The binder covered a surface of a Nocardia DUF1870 family protein formed by a long helix, the loop and strand that follow it, and neighbouring helices bearing aromatic side chains. The surface offered both acidic groups and hydrophobic patches to the binder, a three-helix miniprotein of 69 residues.

Target sequence: MGDTSANRGAAWYRATRKLLGLNDRQWWAEYIGVSSSVVDQWERGKQAIPAHRIEQLAEISAQVLDLIDTTIAAIDAGERGLVLVTYRTNHDYRVAEPGSVFPAAWHEAWTARVVAERPEVELRWAEPASPE

Starting binder: SSERLLERLRRIVRGLGSLFRANPDAAEELLERMGFAAIDKQIKKHGSISEEDLEEIRELIRERVAAAQ

Structure prediction before any mutation:
Amino acid sequence: MGDTSANRGAAWYRATRKLLGLNDRQWWAEYIGVSSSVVDQWERGKQAIPAHRIEQLAEISAQVLDLIDTTIAAIDAGERGLVLVTYRTNHDYRVAEPGSVFPAAWHEAWTARVVAERPEVELRWAEPASPE
Amino acid sequence: SSERLLERLRRIVRGLGSLFRANPDAAEELLERMGFAAIDKQIKKHGSISEEDLEEIRELIRERVAAAQ
């Protein structure tokens, strides 16, 4: 990312949230403790985004960049033919990573960015978790 | 700060788990070598964490190794 909060307005907030796979505005609003109407107002430019909310999303984005970079380093250190799995559903992701509170779409988004940088890596759906 | 670094390390270890679950033939080597190397890289880049927090991260790595088997 270039600059900090000065370049981070309504379009940046929406684009970054979507780039991170945090597509469900209602879920995101609940996660950060505001109404989805407030997030909508921010992203439409109808209400200024508080600086700490810009920083909150930017920090998640920076952590995802570190995750992508580290996964690429692991791929580059390994043998040919490595695979990444991602998850069709929140249930499948939650079973595989019960410590994560984020939706499966978040996992799909960052793994897609890894494969975009390393197209030789196959991205597959994980096997579906057993129903409860 | 150190809480922010700890959260970065948790994310990395969880993410590497998904790679190693997908590649069981490579899992032990990749998980052991890259999991620890990734942690060292983050500590060098962003500062240190307590020995107690580092042991939490080591436990997360061991869990991912076990789950990949």

All structures and binding outcomes here were predicted, not measured. Each step mutated the best binder so far, called the parent.

## Step 1: N23→R + L30→F

For the N23→R + L30→F variant, binding probably deteriorated. The binder's loop residue N23 had lain against the target's L82 and V83, hydrogen-bonding to the V83 backbone, while L30 in helix 2 only grazed the surface. The variant could not be placed reliably, and neither mutation could be singled out.

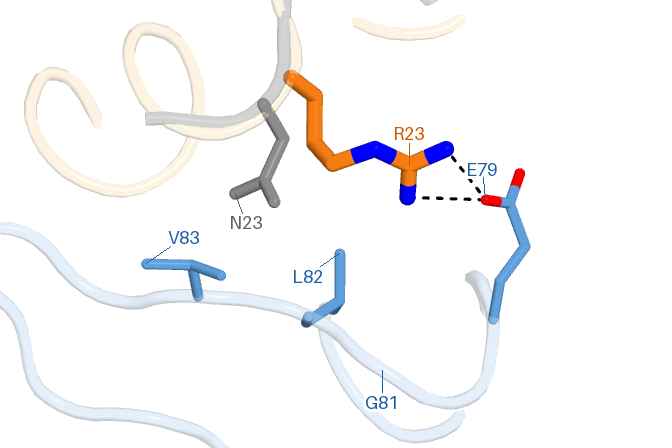
N23→R near the target's L82 and V83, with the old side chain gray, the new one orange and target residues blue. Dashes in these pictures mark polar contacts in a single prediction; the text goes by what most predictions agree on, which may be fewer bonds.

## Step 2: R14→K + Q42→H

R14→K + Q42→H amounted to a predicted setback. R14 in helix 1 had rested on the target's E97 and G99, and Q42 in helix 2 had brushed its D66 and T70. Although lysine kept the charge, no dependable pose emerged to show what had changed.

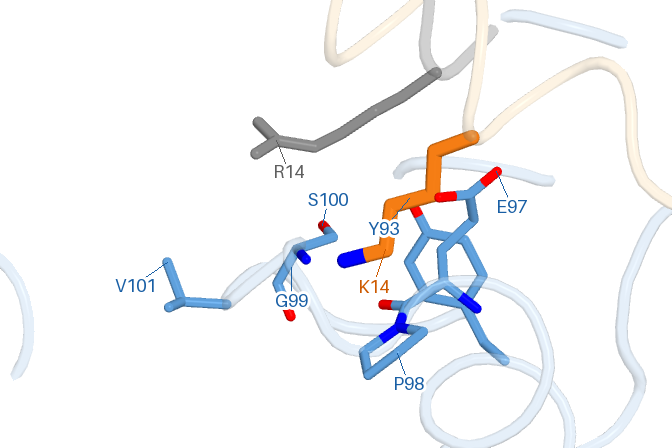
R14→K near the target's E97 and G99, with the variant laid onto the parent's pose.

## Step 3: R21→Q

Between R21→Q and the parent, predicted binding favored the parent. R21 in helix 1 had formed a salt bridge with the target's E97 and a hydrogen bond with its Y87. The variant's pose was uncertain, but a shorter, neutral glutamine cannot supply that charge pairing.

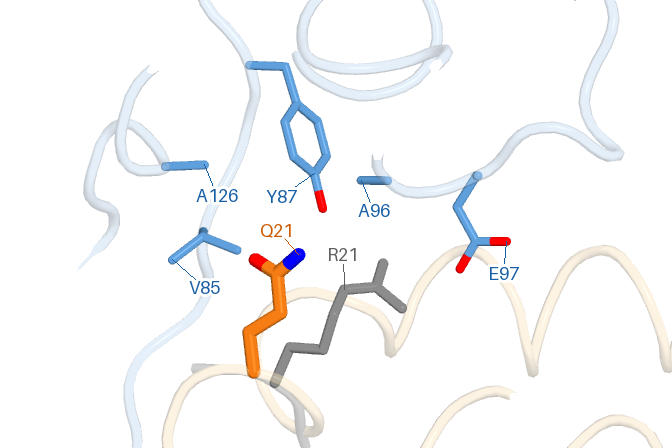
R21→Q near the target's Y87 and E97, overlaid on the parent's pose.

## Step 4: K41→H

Variant K41→H showed a large gain in predicted affinity and became the parent. The lysine in helix 2 had made no lasting contact, whereas histidine packed on the target's T70 and A73. The binder's L30 and M34 also gained contacts with the target's G78, though R8 and R11 lost some at E59 and Q63. A compact ring probably sat better on these small residues than a flexible, charged chain.

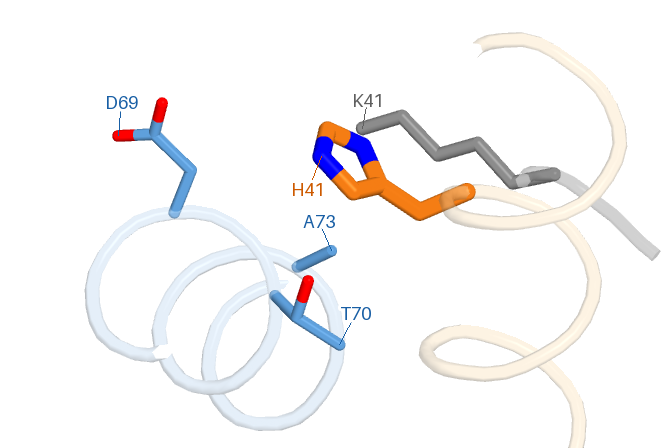
K41→H beside the target's D69, T70 and A73.

## Step 5: M34→R

Set against the parent, M34→R was far inferior in predicted binding. M34 in helix 2 had packed on the target's A74, G78 and L82. Arginine kept those contacts and added hydrogen bonds to the A74 and I75 backbone, but the binder's N23 lost its packing on the target's L82 and V83. A bulky charge in this nonpolar patch may have unsettled the binder's loop.

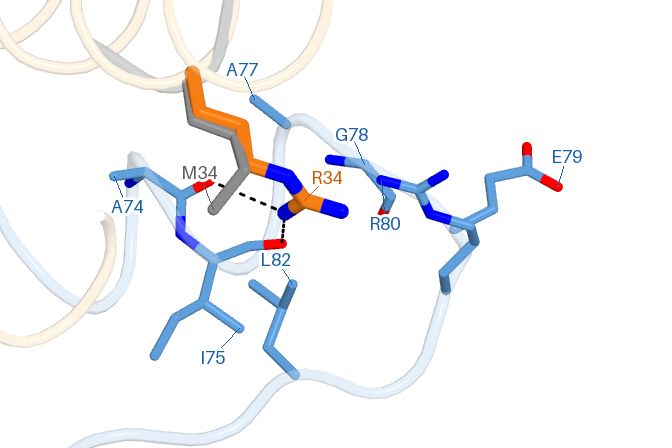
M34→R among the target's A74, I75, G78 and L82.

## Step 6: N23→W + Q42→K + H46→N

With N23→W + Q42→K + H46→N, predicted binding deteriorated sharply. All three original residues had made hydrogen bonds: N23 to the target's V83 backbone, Q42 to its D66 and T70, and H46 in helix 2 to D66. Disturbing these together may explain why no reliable pose was found.

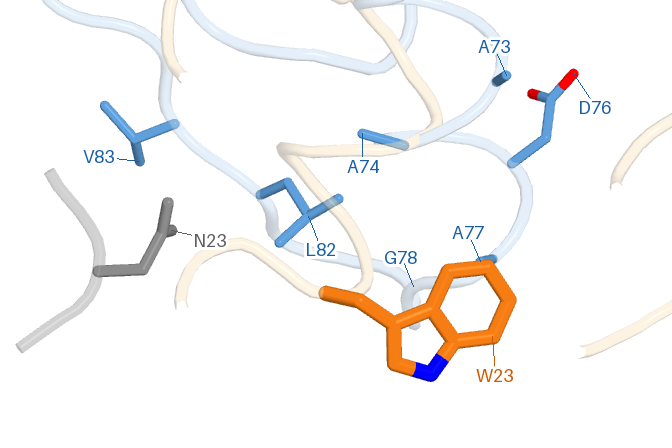
N23→W near the target's L82 and V83, with the variant superposed on the parent's pose.

## Step 7: R8→H + R11→W + S18→A

R8→H + R11→W + S18→A was a predicted improvement and was carried forward. In helix 1, H8 replaced a salt bridge to the target's D66 with a hydrogen bond and packing. W11 lay on the target's Q63, L67 and W106, where arginine had held no stable contact. S18 had packed on the target's V85, while A18 formed a backbone-to-backbone hydrogen bond with it. Added burial and a closer approach were both plausible causes, but their shares were unknown.

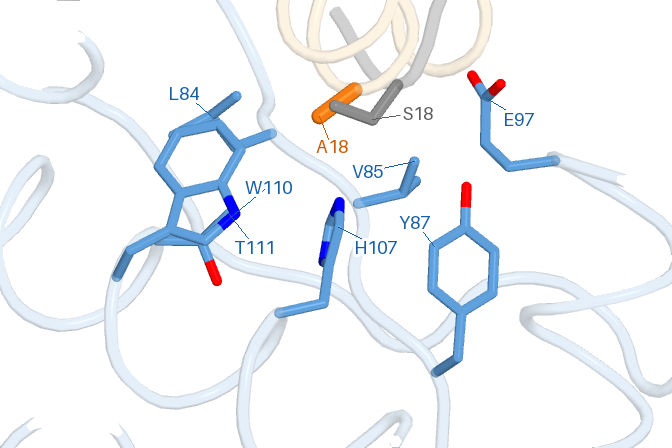
S18→A beside the target's L84, V85 and H107.

## Step 8: A18→Y + L19→V

Predicted binding favored the parent over A18→Y + L19→V by a wide margin. Tyrosine reached the target's H107 and W110 but gave up the backbone bond to V85. Leucine had packed on the target's T71, I75 and L84, whereas valine only skimmed V83 and L84. The binder's R21 and R64 also lost their hold on the target's E97, suggesting that helix 1 had shifted.

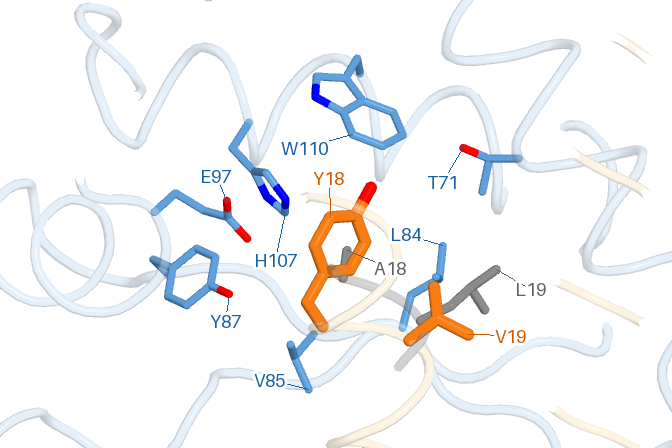
A18→Y + L19→V near the target's T71, L84, H107 and W110.

## Step 9: L19→V + A22→Y + A38→T

Variant L19→V + A22→Y + A38→T suffered a large loss in predicted affinity and had no trustworthy pose. It shortened L19 again and enlarged two alanines: A22, which had fitted against the target's V83, L84 and V85, and A38 in helix 2, which had grazed T70 and A74. Lost packing or crowding could have been responsible.

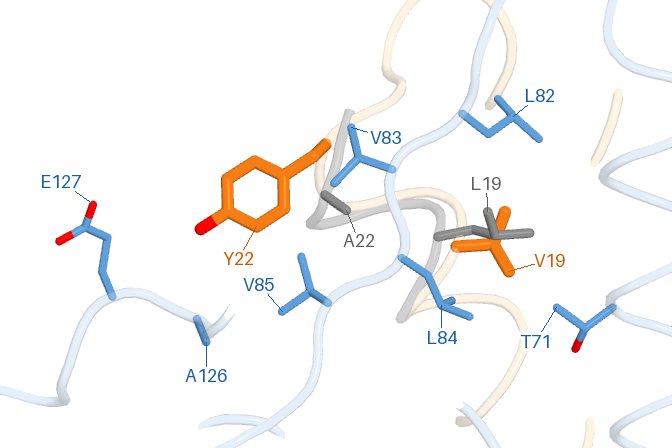
A22→Y + L19→V near the target's T71, V83, L84 and V85.

## Step 10: H8→S

The predicted binding of H8→S fell far below the parent's. Histidine had both packed on and hydrogen-bonded to the target's D66, which serine hardly reached. A new salt bridge from the binder's R4 to the target's E59 did not compensate. Serine was probably too short, since both arginine and histidine had engaged D66.

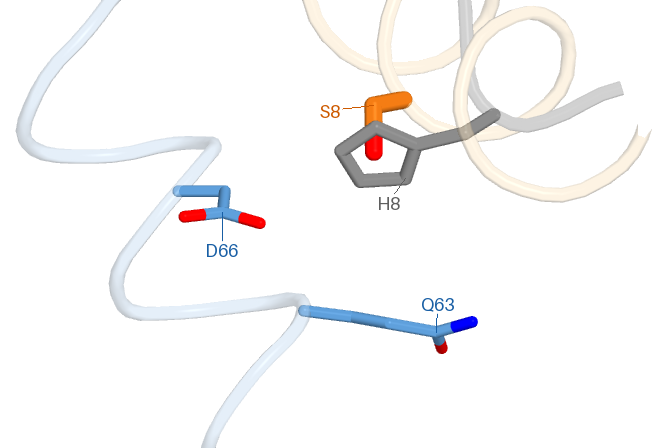
H8→S beside the target's Q63 and D66.

## Step 11: A38→K

For A38→K, binding probably deteriorated greatly. Alanine had only lightly touched the target's T70 and A74, and the variant could not be positioned with confidence. There may have been no room between the helices for a long, charged side chain.

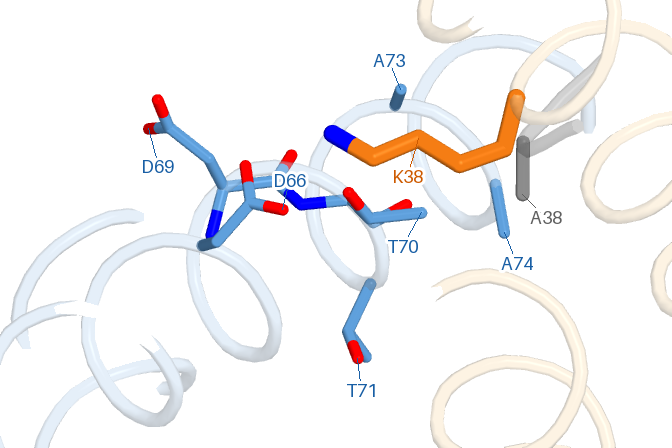
A38→K near the target's T70 and A74, overlaid on the parent's pose.

## Step 12: N23→V + H41→K

N23→V + H41→K was a major predicted setback. Valine lost the asparagine's contacts with the target's L82 and V83 and merely brushed G81. Lysine traded the histidine's packing on the target's T70 and A73 for a salt bridge with D66, and the binder's W11 and I12 left the target's L67. The result agreed with step 4, though either mutation could have contributed.

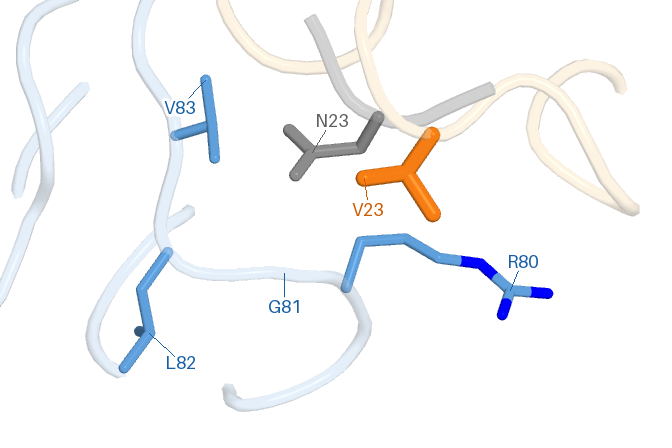
N23→V near the target's G81, L82 and V83.

## Step 13: R14→L + H46→I + R64→A

Against R14→L + H46→I + R64→A, the parent held a large advantage in predicted binding. R14 had scarcely touched the target's E97, but R64 in helix 3 had formed a salt bridge with it, and H46 had hydrogen-bonded to D66. No convincing pose remained, perhaps because both acids had lost a polar partner.

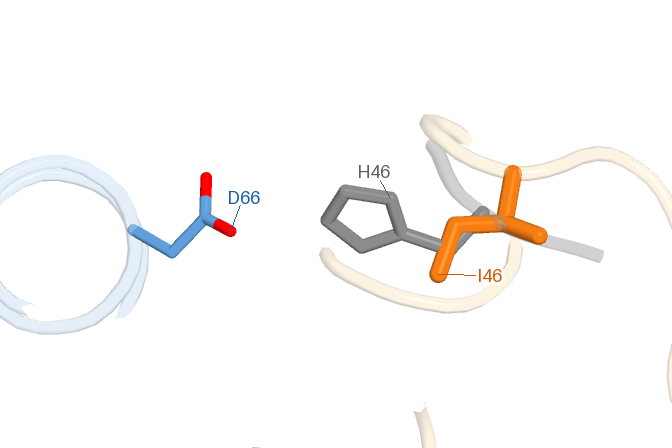
H46→I beside the target's D66.

## Step 14: R14→V + G15→Q

Variant R14→V + G15→Q gained predicted affinity and became the parent. Valine, like the arginine before it, only grazed the target's E97. In helix 1, glutamine packed on the target's L67 and W110, which glycine had hardly touched. Filling that gap was a likely cause, and replacing glycine may have steadied the helix, but neither mutation was tried alone.

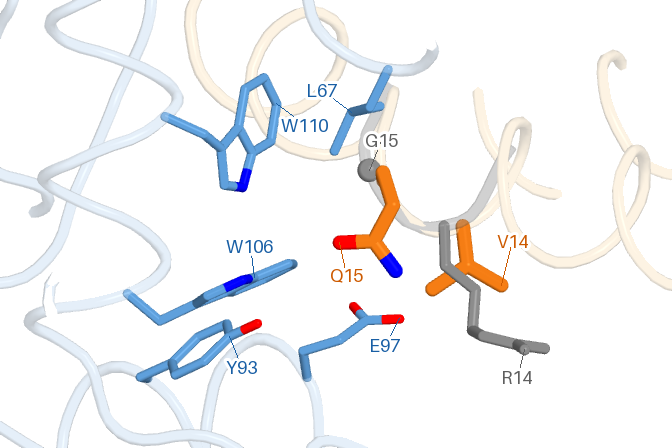
G15→Q + R14→V near the target's L67, E97 and W110.

## Step 15: F20→K + Q42→M + H46→R

Compared with the parent, F20→K + Q42→M + H46→R was far inferior in predicted binding, with no reliable pose. F20 in helix 1 had made no consistent target contact. Q42 had hydrogen-bonded to the target's D66 and T70, which methionine could hardly replicate, and the longer arginine may have misfitted where H46 had bonded to D66.

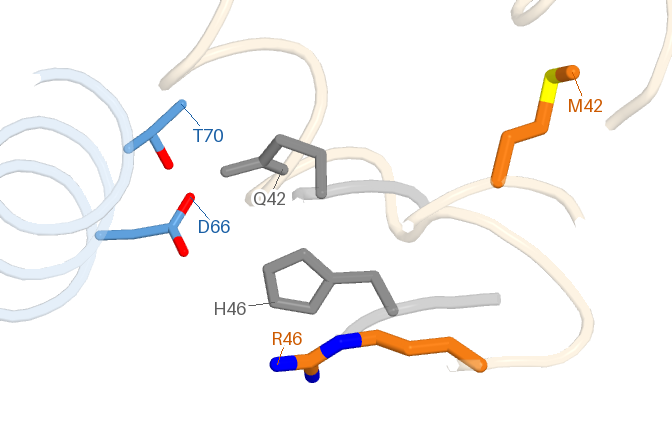
Q42→M + H46→R near the target's D66 and T70, laid onto the parent's pose.

## Step 16: F20→K

For F20→K alone, binding probably deteriorated. Unlike phenylalanine, lysine packed on the target's V83 and V85 and formed a backbone-to-backbone bond with V83, but the binder's R21 lost its bonds to the target's Y87 and E97. F20 may have supported the binder's own fold. The loss was smaller than in step 15, suggesting that the helix 2 mutations had added to that one.

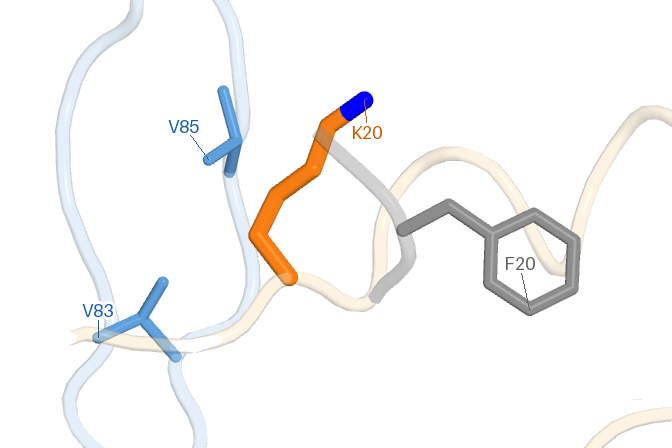
F20→K beside the target's V83 and V85, with the parent laid onto the new pose.

## The resulting design

The best design came from step 14 and carried R8→H + R11→W + R14→V + G15→Q + S18→A + K41→H. Its interface was confidently modelled, and its predicted binding far exceeded that of the starting binder.

Final binder: SSERLLEHLRWIVVQLGALFRANPDAAEELLERMGFAAIDHQIKKHGSISEEDLEEIRELIRERVAAAQ

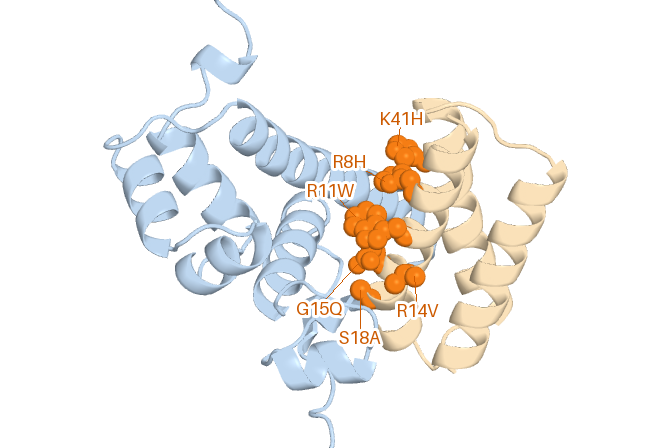
The final complex, with the target pale blue, the binder pale orange and side chains that differ from the start as orange spheres.

Along the target's long helix, the predictions favored polar partners for D66 (the binder's H8, Q42, K45 and H46) and a compact ring, H41, over T70 and A73. The target's L67, W106 and W110 suited side chains large enough to cover them, here W11 and Q15. From the target's T71 to V85, the favored fit used nonpolar L19 and M34, small A18 and A22, and N23 bonding to the strand's backbone. The target's E97 was best served by arginines at binder positions 21 and 64.

The predictions disfavored a positive charge at binder positions 20, 34, 38 and 41, serine at 8 and glutamine at 21. Shortening L19, enlarging A18 or A22, and replacing N23, Q42 or H46 also fared poorly, though only ever in combination with other mutations.